Biochemist: Which surface of lipoprotein LpqN, from an unclassified Brachybacterium, does this 64-residue minibinder cover?

Target: MQLAVAQPRVDGRFRANVVVTVQRFGPEFTLEAARAGLEQRKASLPELEELGTGEIEIEGTTWIASEYGYTQPGRPTVVQAARYAVIDRGGVAADVLEIVGSCGAESADEEIETVRAIQDSLQLTLD

Starting binder: MPRLIFFPPLPPGAEVELREDEVILRLDGRTIRLRVPSDSWVFFGVVDSPEERRRFLERVRRES

The two are predicted to dock like this:
């Protein structure tokens, strides 16, 4: 399941966006497995520039957080802020939340705080 | 008010609610809330494969 939020389109600019993904795994899936997946994804990115990776806590939940840039040939440099959390589902499953914000490097000084504010606002409630 | 764009179509039983600065999605016994700029474009998709994920992200970045 994916939900994406994008800024209004402006010709000639990378369209800043935040994408939320929720995937269900077996109960053995851990935050360390999510971190390994993130690092594997980053290793496949062209011209990767690591800006910082660590853990953050939001409302009692630990998230892996990583910010980095990458450049595809012939394309503008993209800055991404990626966050991952693993939510236990009563010992029978693990829900993995992925929140990836993206903006163009040329406009990151203006846009990255908005991206982070959207990421910080995420709430998942189980009925 | 954020502008809502479905691509692909919203699955049965899903509900999306927009408020001035918030998106609320209800699906499969889950509620997701995000606070977003009021001029945002919001896209929703159910993705079953890496290829579908790639197409969804391309559409989000390119068009609505």

Structural biologist: It pairs with two target strands, one near each terminus, and covers the adjoining hydrophobic surface. All structures and binding outcomes here are computed, not measured.

Biochemist: Binder Phe44 packs on target Met1, and binder Arg62 hydrogen-bonds to target Arg9. Is Phe44Met/Arg62Ser expected to enhance or reduce affinity?

Structural biologist: Enhance it, making this the running best. Met44 lies along target Ala4, Val5 and Ala6, while Ser62 only grazes target Arg9 and Arg15. Removing a positive charge there may help, but neither substitution is isolated.

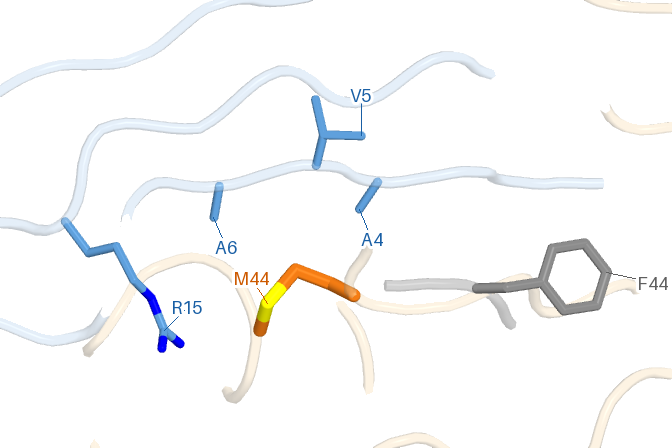
Phe44Met near target Ala4, Val5 and Ala6, with the old side chain gray, the new orange and target residues blue. Dashes in these pictures mark polar contacts in a single prediction; a bond that most other predictions lack is treated as absent in the text.

Biochemist: Binder Phe43 now touches target Leu3, and binder Glu63 pairs with target Arg75. Does binding survive Phe43Arg/Glu63His intact?

Structural biologist: No, predicted binding weakens sharply, and no reliable pose emerges. Charging a hydrophobic strand position and losing a salt bridge could both contribute.

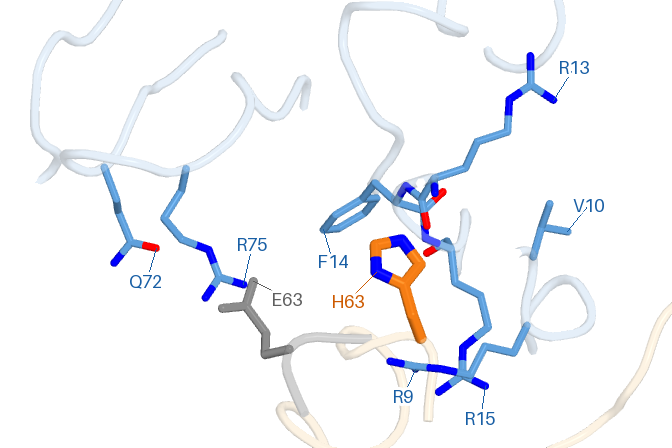
Glu63His near target Arg9, Arg15 and Arg75.

Biochemist: Binder Ile32 touches target Met1, and binder Trp41 packs widely, including on target Val5 and Ile118. What does Ile32Val/Trp41Phe do to engagement?

Structural biologist: Probably little, so the running best stays. Val32 makes scant contact, while Phe41 bonds to target Ala6's backbone and packs on target Pro8, perhaps compensating.

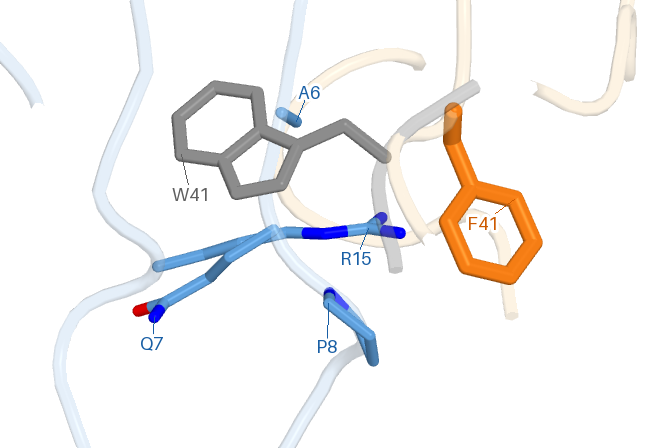
Trp41Phe near target Ala6 and Pro8.

Biochemist: Binder Met1 has no steady contact, and binder Met44 lies along target Ala4 to Ala6. Should Met1Gly/Met44Phe raise or lower affinity?

Structural biologist: The prediction is higher, and this becomes the running best. Phe44 returns to target Met1, binder Trp41 regains its backbone bond to target Ala6, and Gly1 makes no steady contact. Restored strand pairing may help, and the earlier gain evidently does not require Met44.

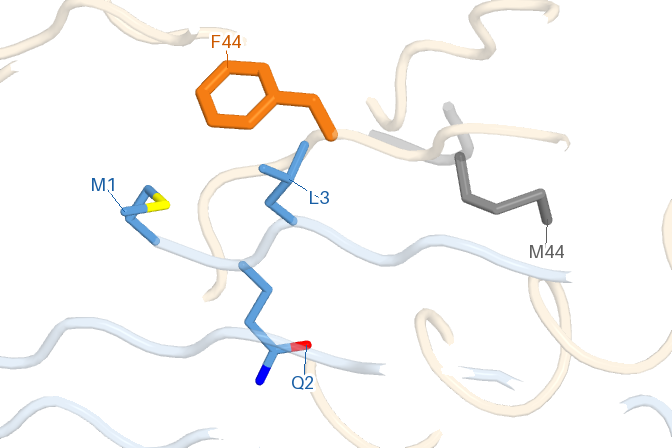
Met44Phe near target Met1, Gln2 and Leu3.

Biochemist: Binder Ser40 grazes target Val5 and Ala6, and binder Val42 grazes target Leu3 and Ala4. Does binding withstand Ser40Pro/Val42Asp?

Structural biologist: No, it is predicted to be much weaker. Pro40 meets target Pro8, and Asp42 takes over binder Trp41's bond to target Ala6, suggesting that the strand slips out of register.

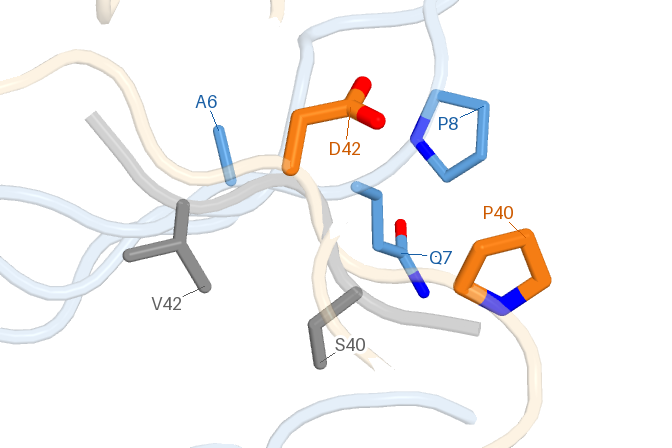
Ser40Pro/Val42Asp near target Ala6, Gln7 and Pro8.

Biochemist: Binder Arg30 forms a salt bridge with target Asp95, close to target Arg24 and Arg89. Binder Phe43 packs on target Ala4. What follows from Arg30Tyr/Phe43Ile?

Structural biologist: Probably weaker engagement. Tyr30 hydrogen-bonds to target Arg89 and Asp95, and Ile43 keeps a backbone bond to target Ala4 without the packing. Losing either the salt bridge or the aromatic ring could explain it.

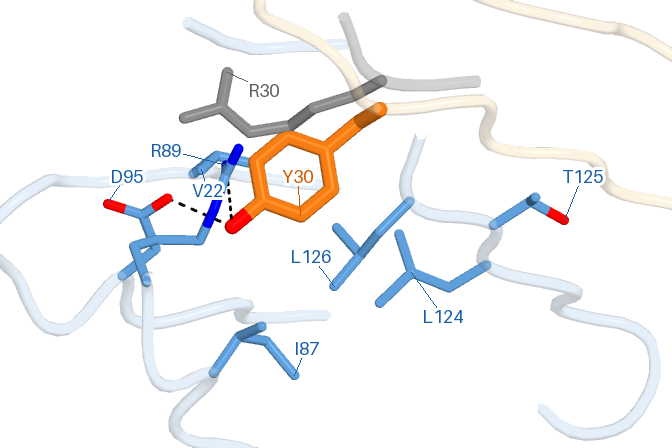
Arg30Tyr near target Arg89, Asp95 and Leu124.

Biochemist: Binder Leu27 packs on target Met1, and binder Gly45 bonds to target Gln2's backbone. Would Leu27Lys/Gly45Leu enhance or reduce affinity?

Structural biologist: A large reduction is expected. Lys27 hardly reaches target Met1, and Leu45 loses the backbone bond. Lysine may suit that nonpolar contact poorly, and leucine may crowd the strand pairing.

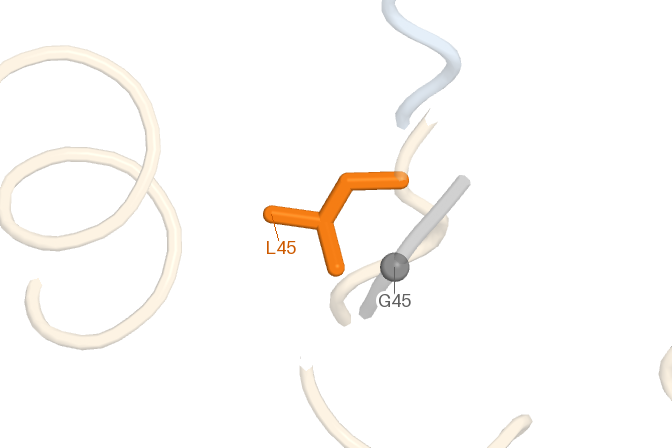
Gly45Leu, with no target residue close enough to draw.

Biochemist: Binder Leu34 packs on target Val20, Ile118 and Leu122, and binder Trp41 on target Pro8. Does binding hold with Leu34Val/Trp41Phe?

Structural biologist: No, the model has it weakening. Phe41 preserves tryptophan's contacts, but of those three target residues Val34 reaches only Leu122. The shorter side chain probably underfills the patch.

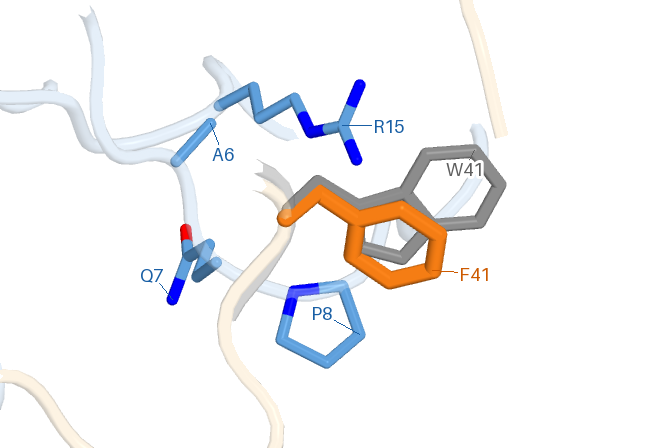
Trp41Phe near target Ala6, Pro8 and Arg15.

Biochemist: Binder Leu34 fills that patch, while binder Ser40 skims target Val5 and Ala6. What is the consequence of Leu34Arg/Ser40Leu?

Structural biologist: Probably far weaker engagement, with no dependable pose. Burying arginine among hydrophobic residues is the likely cost, though Leu40 may contribute.

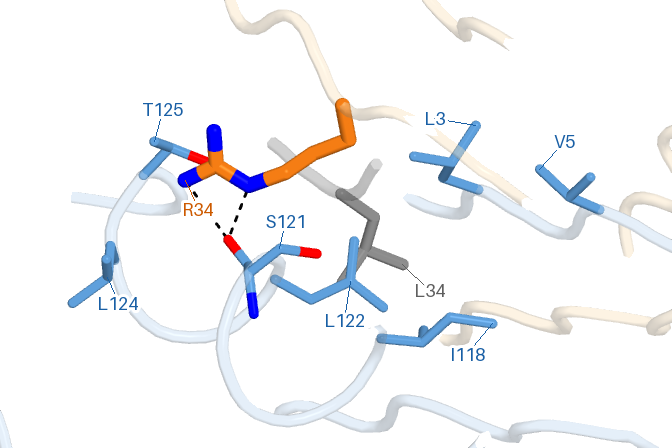
Leu34Arg near target Leu3, Ile118 and Leu122.

Biochemist: Binder Arg35 packs on and hydrogen-bonds to target Ser121, and binder Trp41 rests on target Pro8. Is Arg35Ala/Trp41Arg expected to help or hurt affinity?

Structural biologist: Expected to hurt. Both keep their backbone bonds but lose that packing, and Arg41 sits near target Arg15, where repulsion is plausible.

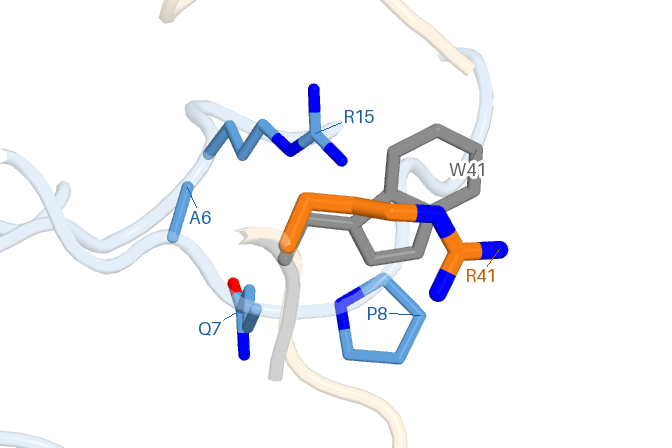
Trp41Arg near target Pro8 and Arg15.

Biochemist: Binder Thr31 pairs with target Thr125's backbone, and binder Phe44 covers target Met1. Does binding come through Thr31Phe/Phe44Leu intact?

Structural biologist: No, it is predicted to weaken. Phe31 adds packing on target Thr125, while Leu44 moves to target Ala4 and Ala6. Met44 sits similarly in a variant that improves, so that shift alone is no explanation.

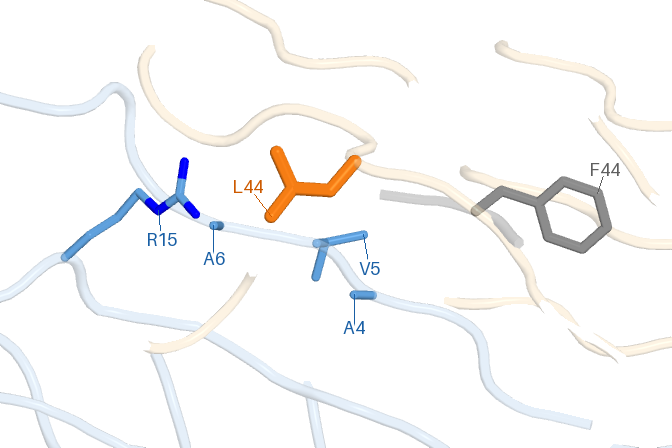
Phe44Leu near target Ala4, Val5 and Ala6.

Biochemist: Binder Val36 touches target Val5, and binder Glu63 has a backbone bond to target Arg15. How does Val36Ile/Glu63Gln affect engagement?

Structural biologist: Probably no change, and it is not kept. Ile36 also reaches target Ile118, and Gln63 rests on target Arg13, Phe14 and Pro76. These gains may offset losses elsewhere, including binder Trp41's backbone bond.

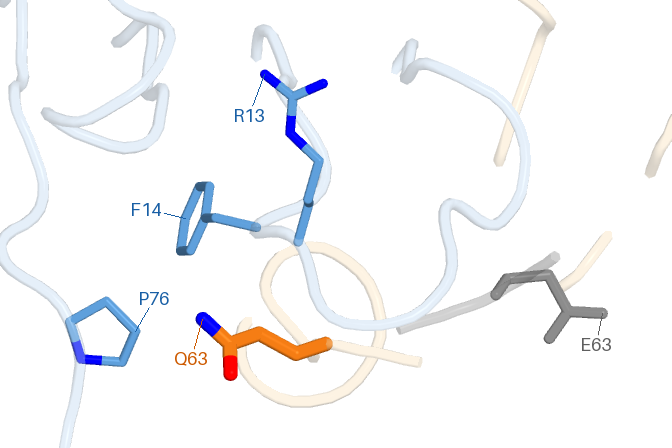
Glu63Gln near target Arg13, Phe14 and Pro76.

Biochemist: Binder Arg35 contacts target Ser121, and binder Val46 brushes target Met1. Should Arg35Gly/Val46Asp raise or lower affinity?

Structural biologist: Neither is expected, so the running best stands. Gly35 keeps the backbone bond to target Ser121, and Asp46 stays peripheral. Arginine's side chain seems dispensable here, pointing to Trp41Arg in the earlier loss.

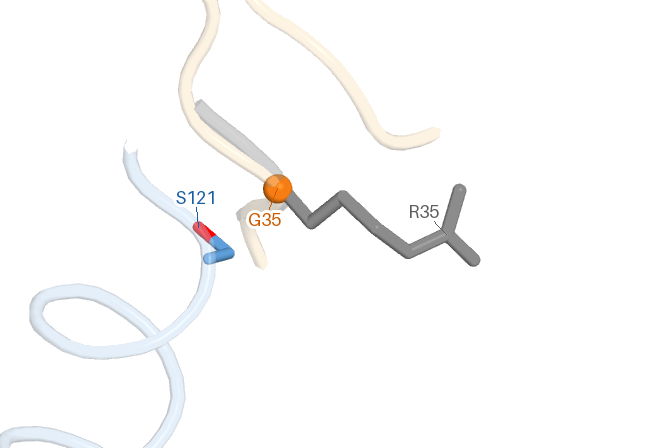
Arg35Gly near target Ser121.

Biochemist: Binder Phe43 packs on target Ala4, and binder helix residue Phe56 on target Gln2 and Ala4. Does binding survive Phe43Thr/Phe56Leu?

Structural biologist: It is predicted to weaken greatly. Thr43 loses its grip, Leu56 retains only target Ala4, and backbone bonds from binder Trp41 and Gly45 disappear. The two rings may brace the strand pairing.

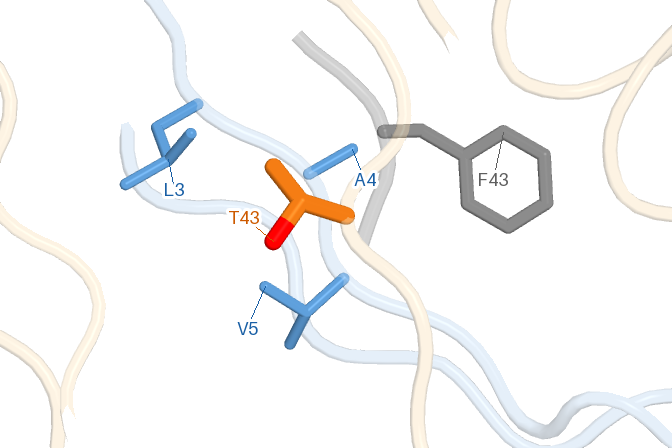
Phe43Thr near target Leu3, Ala4 and Val5.

Biochemist: Binder Leu27 touches target Met1, and binder Phe56 spans target Gln2 and Ala4. What should Leu27Met/Phe56Val do?

Structural biologist: Probably weaken engagement greatly. Met27 keeps its contact, but Val56 only skims target Gln2, making the lost ring the likelier cause.

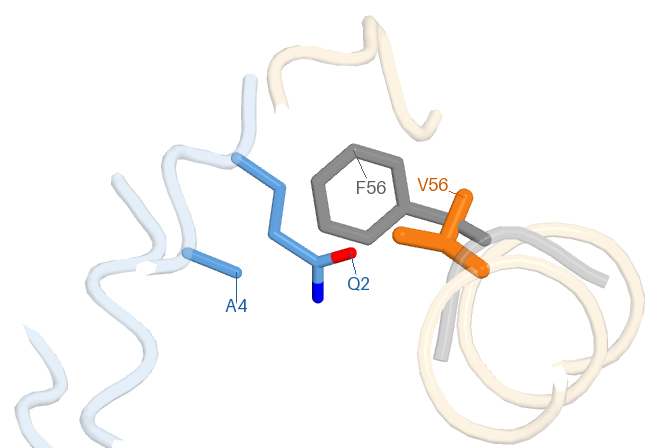
Phe56Val near target Gln2 and Ala4.

Biochemist: Binder Arg35 and Glu63 make backbone bonds to target Ser121 and Arg15, respectively. Would Arg35Met/Glu63Asp enhance or reduce affinity?

Structural biologist: A reduction is predicted. Yet Met35 adds packing on target Ala117 and Ile118, and Asp63 forms a salt bridge with target Arg75. The contacts do not explain this outcome.

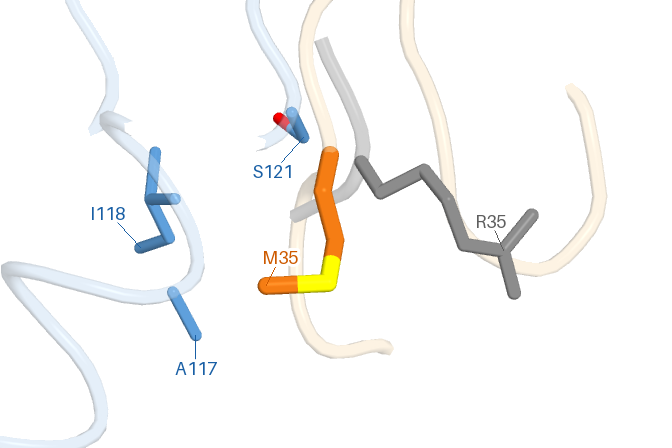
Arg35Met near target Ala117, Ile118 and Ser121.

Biochemist: Binder Leu25 packs on target Met1, and binder Glu52 has no steady contact. Does binding stay intact with Leu25Val/Glu52Asp?

Structural biologist: Yes, and it is predicted to improve, giving a new running best. Val25 touches target Met1 and Leu3, which also gain contacts from binder Ile32 and Leu34, respectively. Valine may let the sheet settle closer, though Asp52, still without steady contact, could act indirectly.

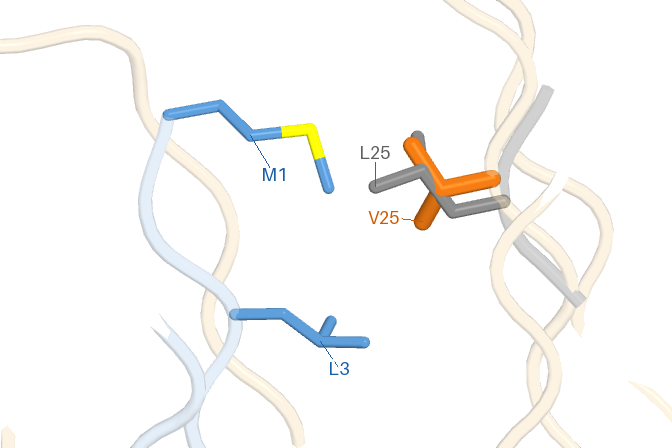
Leu25Val near target Met1 and Leu3.

Biochemist: Which design is best overall?

Structural biologist: That one, carrying Met1Gly/Leu25Val/Glu52Asp/Arg62Ser. Its modelled interface is confident, and it is predicted to bind far better than the start.

Final binder: GPRLIFFPPLPPGAEVELREDEVIVRLDGRTIRLRVPSDSWVFFGVVDSPEDRRRFLERVRSES

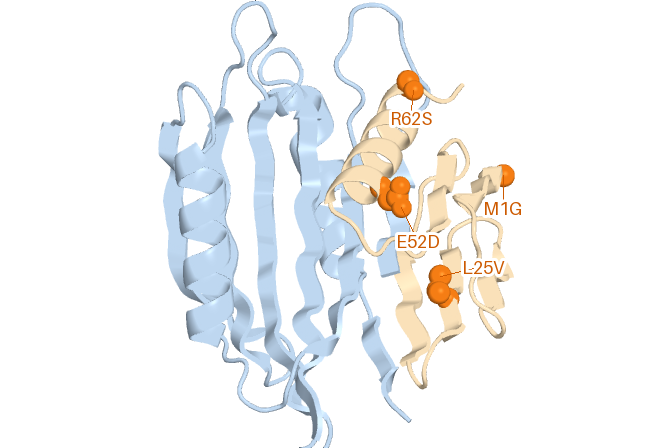
The final complex, with the target pale blue, the binder pale orange and side chains differing from the start as orange spheres.

Biochemist: So what does this target want?

Structural biologist: The predictions favor backbone pairing on both sides: binder Trp41, Phe43 and Gly45 with target Ala6, Ala4 and Gln2, and binder Thr31 and Arg33 with target Thr125 and Gln123. They favor hydrophobic side chains at binder positions 25, 27 and 44 around target Met1, leucine at 34 against target Val20, Ile118 and Leu122, an aromatic at 41, and phenylalanines at 43 and 56 over target Ala4. Binder Arg30's salt bridge to target Asp95 also looks worth keeping.

Since the substitutions come in pairs, individual credit remains inferred. Still, the predictions argue against charge at binder positions 27, 34 and 41 to 43, bulk at 45, and smaller side chains at 34, 43 or 56.